The target was a YueI family protein from Streptococcus.

Target sequence: MADLHEKVLKGALGEKRLNPDEQRYYLGTFSERVVLTILIEKTNKDKVKSFFSEALKHLSEQYDSKLFVKISPQIALSLQMYYLKIAQEQGINATIVDEKTSKSPFGILVHTQSPEYVDKADIYDVFPQLLSQTKEENTPQKKSFFKRLFKK

Starting minibinder sequence: DDEDEDFTEDDFEWFLSQVEKQAAEKDPEDVKRFKRYAKQLIKKGKDPEELMREFKKQNGGNELFVQLFKLFVKMYKQNKDLAELFLEALD

Folding the sequences together gives this model.
Amino acid sequence: MADLHEKVLKGALGEKRLNPDEQRYYLGTFSERVVLTILIEKTNKDKVKSFFSEALKHLSEQYDSKLFVKISPQIALSLQMYYLKIAQEQGINATIVDEKTSKSPFGILVHTQSPEYVDKADIYDVFPQLLSQTKEENTPQKKSFFKRLFKK
Amino acid sequence: DDEDEDFTEDDFEWFLSQVEKQAAEKDPEDVKRFKRYAKQLIKKGKDPEELMREFKKQNGGNELFVQLFKLFVKMYKQNKDLAELFLEALD
């Protein structure tokens, strides 16, 4: 506990991080900084996608420390673009992690600059209303633009 | 054939607008550099990893711009025709 806290402080002071396996798992950060995660297989769920903007607003109000969004290269490219878009709209720094350094079950990870020691960071644990929330999905039509562009 | 789930028209338009916004808000030369690098990938077949390294070297102070070009390289690897359309739309 104390050693991990000290490693985080040393990382903030520019010293080399000593736990590269932890950083691979947590998309470039340490576990104590993580405030929200979305598993790879959950990143494409419409309720998760539509809620992410609200999730970031709540986290920004909850934590004084700056937020960072890490985006896994293992989720579909359209999802990488979507989560980058939402973070940019909130003014939150977002980075798509390099493929060579990522080996994580997380598709999206939000972290702070300083330790917060969140016990349960999964989006369904932090925002359990997602399990009961019903929102009408709007448009069905999205393929016609690209399909027509590819047809000769 | 009918599995058309990765990109929406909204996603494509957002991406275009972000690249163009870099020129309008940060450095007018950014769109020209983006297009120059994109042409090296599409028309000259330059190695994507080498190209990305060169792009980061020249543009590393603009993190969003680096992420946008990273997205473009990924788009190219997934669908060369879509990347060509994107480059034409920047013109």

Every structure and outcome below reflects a computed view of the interface, and none was measured in a laboratory.

## Design 1: p.Asp4Glu

On this prediction, p.Asp4Glu would make binding no different. Binder residue 4 lay in a loop near the amino terminus, where neither aspartate nor the longer glutamate touched the target consistently. The modelled pose shifted without evident benefit, and the starting sequence remained the working design.

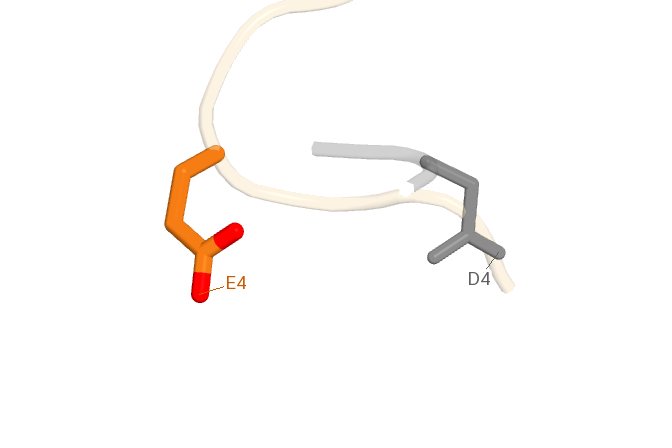
The p.Asp4Glu site, with the old binder overlaid on the new pose and no target residue near enough to draw; close-ups show old side chains in gray, new ones in orange and target residues in blue. Here and below, any dashes link polar atoms that lie close in one sampled model; the text follows the consensus of the predictions, so the two can differ.

## Design 2: p.Gln67Ile

The p.Gln67Ile variant was predicted to bind the target far worse and was discarded. In binder helix 4, Gln67 had rested against target Thr95 and hydrogen-bonded to the backbone of Ile96, both in a strand. With isoleucine, the binder could not be placed reliably. A hydrocarbon side chain cannot form that hydrogen bond, which probably contributed to the loss.

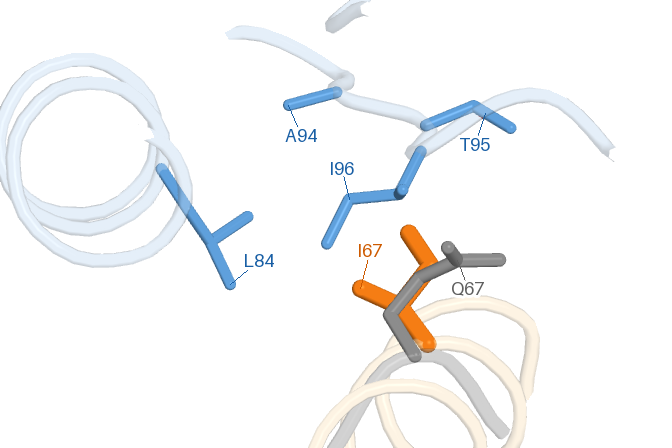
The p.Gln67Ile substitution beside target Leu84, Ala94, Thr95 and Ile96.

## Design 3: p.Leu64Lys

Within the binding region, p.Leu64Lys strongly disfavored predicted binding and was not retained. Leu64, in binder helix 4, had lain against Gln88 of a target helix, whereas the lysine variant had no dependable pose. A flexible, charged side chain was presumably a poor replacement for a nonpolar packing surface.

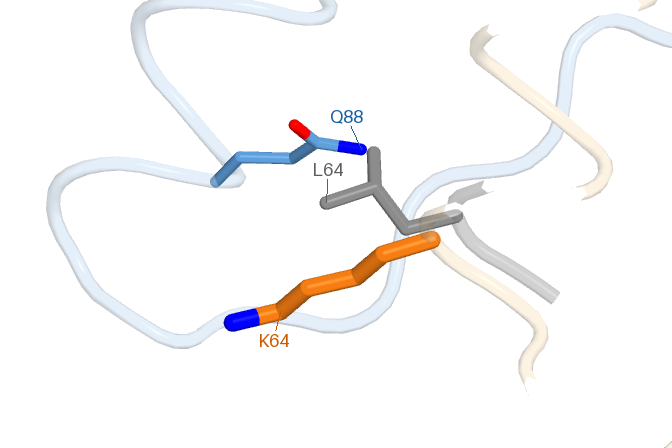
The p.Leu64Lys substitution beside target Gln88.

## Design 4: p.Lys70Pro

With p.Lys70Pro, predicted binding went down sharply, and the working design was unchanged. Lys70, in binder helix 4, had packed against target Ile96, hydrogen-bonded to its backbone and formed a salt bridge with Asp98. The proline variant's placement was uncertain. Proline lacks lysine's reach and charge and also disrupts helices, so lost contacts and a distorted helix were both plausible causes.

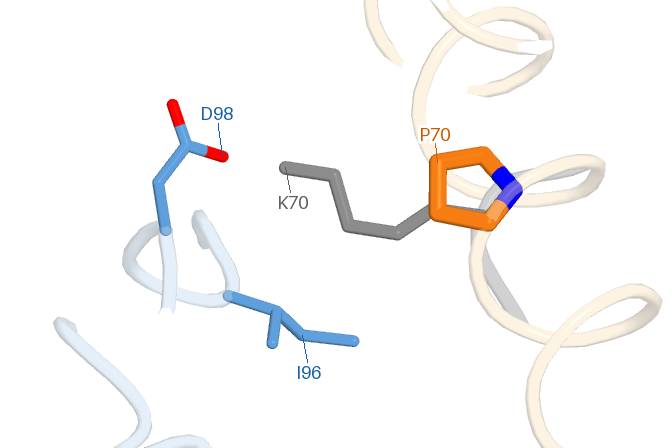
The p.Lys70Pro variant overlaid on the earlier pose, with target Ile96 and Asp98.

## Design 5: p.Asp6Leu and p.Lys56His

Together, p.Asp6Leu and p.Lys56His were expected to leave affinity essentially intact, and neither was kept. Binder loop residue 6 only grazed target Ser78, whether as aspartate or leucine. In binder helix 3, Lys56 had formed a salt bridge with target Asp98, whereas the shorter, largely uncharged histidine made no lasting contact. That bridge therefore appeared dispensable, perhaps because binder Lys70 also paired with Asp98.

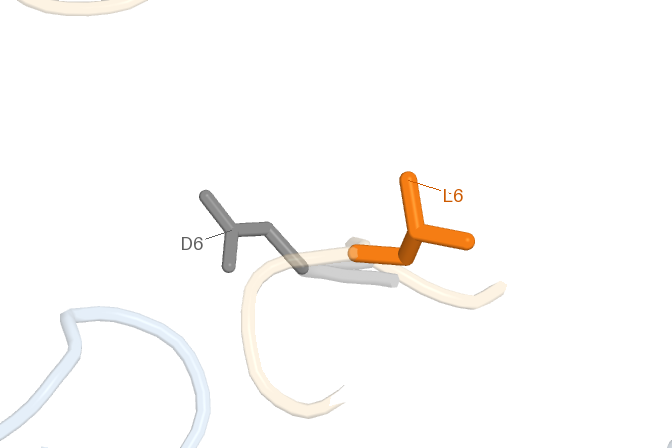
The p.Asp6Leu site, with the old binder overlaid on the new pose and no target residue close enough to show.

## Design 6: p.Trp14Phe

The prediction marked p.Trp14Phe as strongly affinity-reducing, and it was set aside. From binder helix 1, Trp14 had covered Met81, Leu84 and Lys85 on one face of a target helix. Phenylalanine yielded no trustworthy arrangement of the complex. Aromatic character alone thus seemed insufficient, and the broader indole ring may have been needed to span these residues.

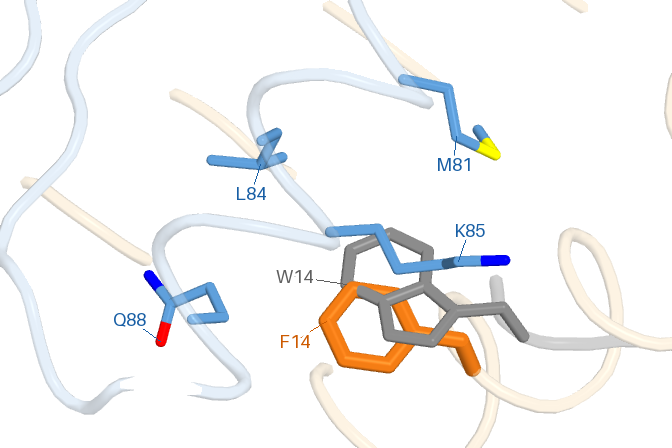
The p.Trp14Phe substitution with target Met81, Leu84, Lys85 and Gln88.

## Design 7: p.Gln67Leu

On this prediction, p.Gln67Leu would make binding much weaker, so glutamine stayed. The binder's contacts from Gln67 to target Thr95 and the Ile96 backbone again gave way to an unresolved pose. Leucine suits helices better than isoleucine does, so their shared outcome pointed to the missing amide more than to isoleucine's branching near the backbone.

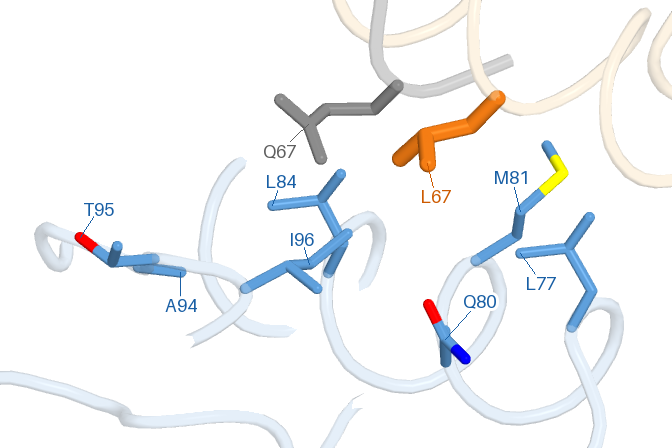
The p.Gln67Leu substitution among target residues including Met81, Leu84, Thr95 and Ile96.

## Design 8: p.Gln67Met and p.Lys70Glu

The variant carrying p.Gln67Met and p.Lys70Glu bound far worse in the model and was dropped. Both original helix 4 residues had hydrogen-bonded to the backbone of target Ile96, and without them no convincing pose emerged. Methionine lacks glutamine's amide, while glutamate would bring a negative charge toward target Asp98. Either change could have been damaging, and their effects could not be separated.

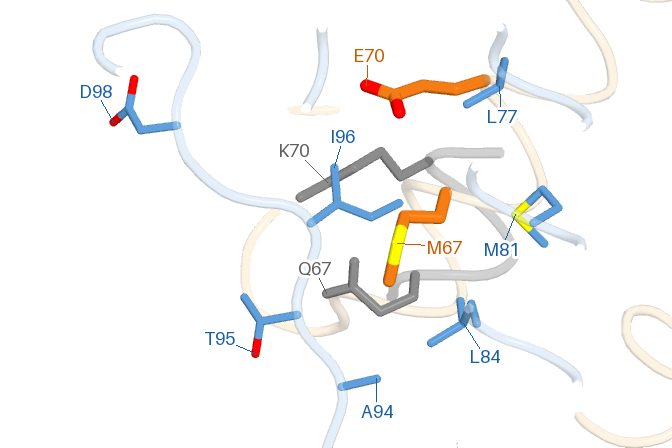
The p.Gln67Met and p.Lys70Glu substitutions with target residues including Leu84, Thr95, Ile96 and Asp98.

## Design 9: p.Trp14Ser

At the interface, p.Trp14Ser heavily disfavored computed binding and was rejected. Small, polar serine replaced the binder ring that had covered target Met81, Leu84 and Lys85, and the complex could not be modelled with confidence. As with phenylalanine, the result suggested that this patch required a large packing surface.

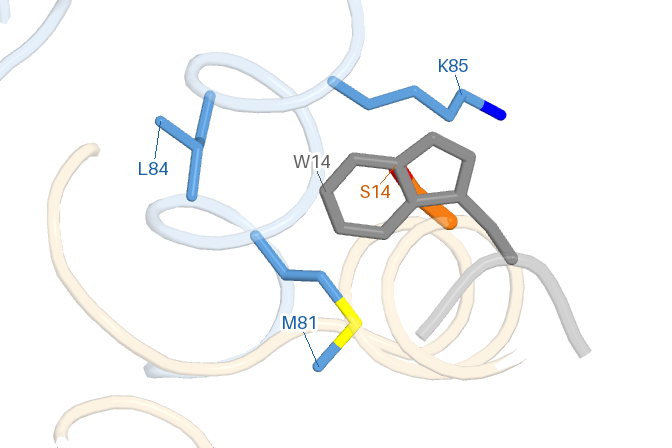
The p.Trp14Ser variant overlaid on the earlier pose, with target Met81, Leu84 and Lys85.

## Design 10: p.Leu71Ile

With p.Leu71Ile, predicted binding went up, and this variant became the working design. In binder helix 4, Leu71 had packed against target Leu84 and Ile96. Isoleucine kept the Ile96 contact but met Met81 in place of Leu84. Because the two side chains match in size and are both nonpolar, the gain probably reflected a better fit of shape between the target's helix and strand.

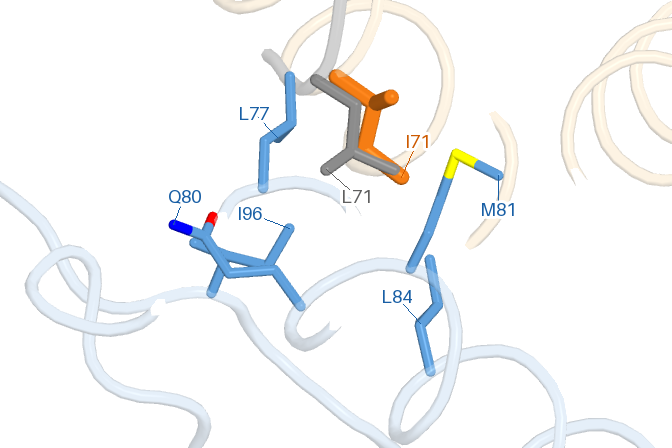
The p.Leu71Ile substitution with target Leu77, Gln80, Met81, Leu84 and Ile96.

## Design 11: p.Lys56Thr

In the binder, p.Lys56Thr was expected to leave affinity about where it stood, and it was not adopted. Lys56 no longer held a stable contact with the target in the new working design, and threonine made none either. This agreed with the histidine variant in suggesting a peripheral role for this helix 3 position.

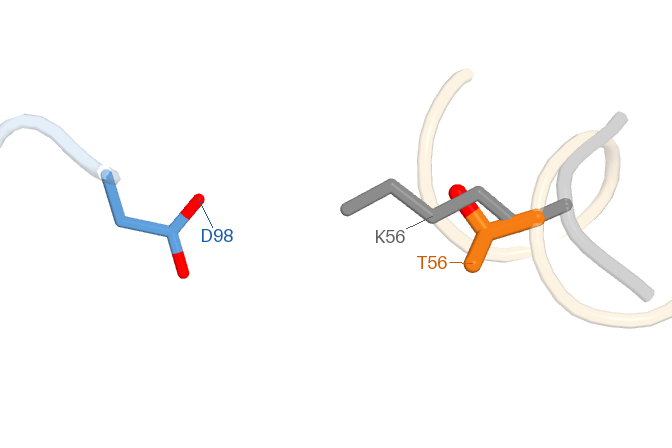
The p.Lys56Thr substitution with target Asp98.

## Design 12: p.Phe7Ile and p.Gln67Tyr

The combination of p.Phe7Ile and p.Gln67Tyr was predicted to be strongly affinity-reducing and was discarded. In the working design, binder loop residue Phe7 lay against target Leu77, Ser78, Met81 and Phe146. Binder Gln67 touched Leu84 and Thr95 and bonded to the Ile96 backbone. The variant had no reliable pose. Exchanging the amide for a bulky ring could have sufficed, given the other losses at position 67, so the cost of replacing Phe7 remained unknown.

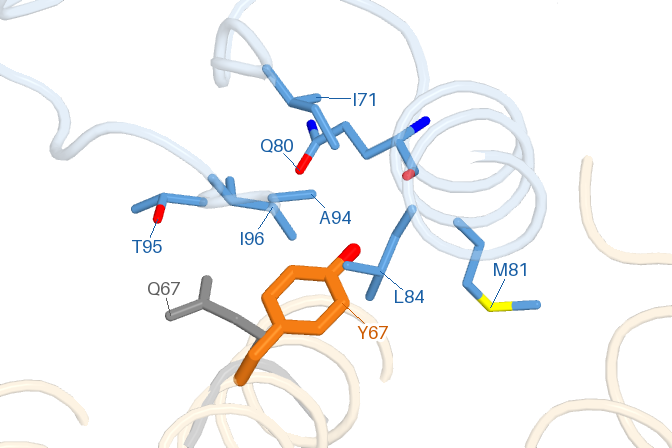
The p.Gln67Tyr site in the variant overlaid on the earlier pose, with target residues including Leu84, Thr95 and Ile96.

## Design 13: p.Gln78Tyr and p.Leu82Trp

On this prediction, p.Gln78Tyr with p.Leu82Trp would make binding weaker, and the pair was not kept. Gln78, in binder helix 4, had touched target Leu77, while Leu82, in helix 5, had nestled against Phe146 and Phe150 near the target's carboxyl terminus. The pose shifted, and neither new ring maintained contact. The added bulk may have fitted poorly, although neither substitution could be blamed individually.

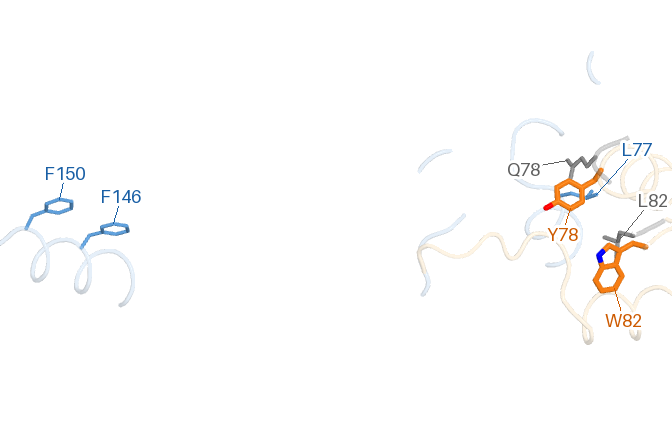
The p.Leu82Trp and p.Gln78Tyr substitutions with target Leu77, Phe146 and Phe150.

## Design 14: p.Leu64Phe

The p.Leu64Phe variant was predicted to bind the target better and became the working design, retaining Ile71. Binder Leu64 had contacted only target Gln88, whereas phenylalanine also reached Leu84. The larger ring apparently extended the nonpolar packing along the target helix, outweighing a lost contact between binder Phe7 and target Ser78. Taken with the lysine result, this suggested a preference for hydrophobic bulk at position 64.

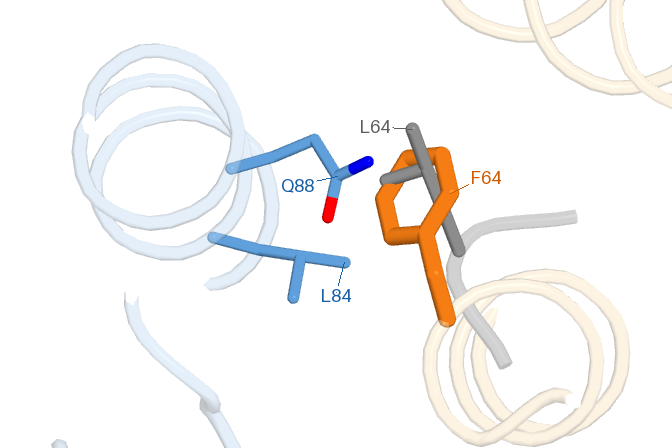
The p.Leu64Phe substitution with target Leu84 and Gln88.

## Design 15: p.Phe15Leu and p.Glu63Asn

Within the binding region, p.Phe15Leu and p.Glu63Asn jointly favored predicted binding, and both were carried forward. In binder helix 1, Phe15 had packed against target Met81, which leucine merely brushed. In helix 4, Glu63 had scarcely reached target Ala94 and Thr95, whereas asparagine hydrogen-bonded to Asn93 and the Ala94 backbone.

Elsewhere, binder Asp11 gained a hydrogen bond to target Ser78, binder Lys56 regained its salt bridge with Asp98, and binder Gln78 lost contact with Leu77. Asparagine's amide, which can both donate and accept hydrogen bonds, offered a plausible explanation for the gain, but neither substitution was tested alone.

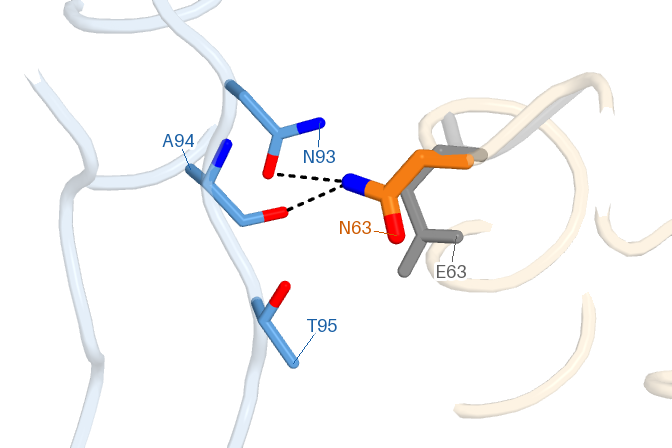
The p.Glu63Asn substitution with target Asn93, Ala94 and Thr95.

## The final design

The best design overall combined p.Phe15Leu, p.Glu63Asn, p.Leu64Phe and p.Leu71Ile. It was predicted to bind far better than the starting sequence, and its interface was modelled with confidence.

Final sequence: DDEDEDFTEDDFEWLLSQVEKQAAEKDPEDVKRFKRYAKQLIKKGKDPEELMREFKKQNGGNNFFVQLFKIFVKMYKQNKDLAELFLEALD

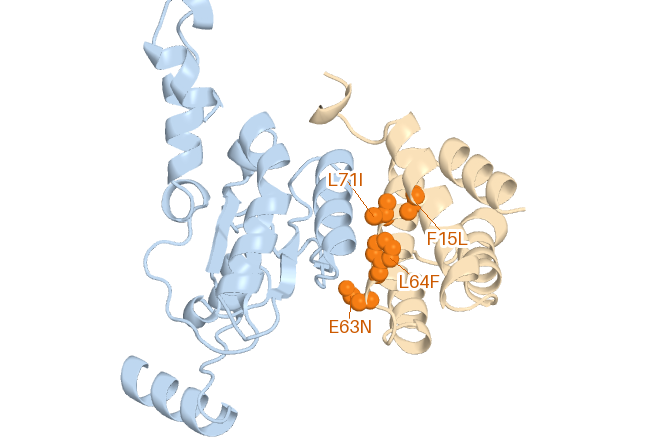
The final complex, with the target in pale blue, the binder in pale orange and the side chains that differ from the start as orange spheres.

The predictions favored a binder that combined nonpolar packing on the target helix spanning Leu77 to Gln88 with hydrogen bonds to the neighboring stretch from Asn93 to Ile96. Packing was best served by a broad tryptophan at binder position 14 over Met81, Leu84 and Lys85, phenylalanine at 64 against Leu84 and Gln88, and isoleucine at 71 against Met81 and Ile96. Binder Phe7, Asp11 and Lys74 added contacts around target Leu77, Ser78 and Met81, although their individual importance was not established.

Along the target strand, the predictions favored glutamine at binder position 67 for the Ile96 backbone and lysine at 70 for both that backbone and Asp98. Asparagine at 63 extended this polar network, although its support came only from a paired substitution. Positions 4, 6 and 56 tolerated the changes tried, without benefit.

The predictions argued against a smaller residue at binder position 14, lysine at 64, nonpolar replacements for Gln67 and proline at 70. Glutamate at 70, tyrosine at 67, isoleucine at 7 and large rings at 78 and 82 also warranted caution, but each was disfavored only in combination with another change.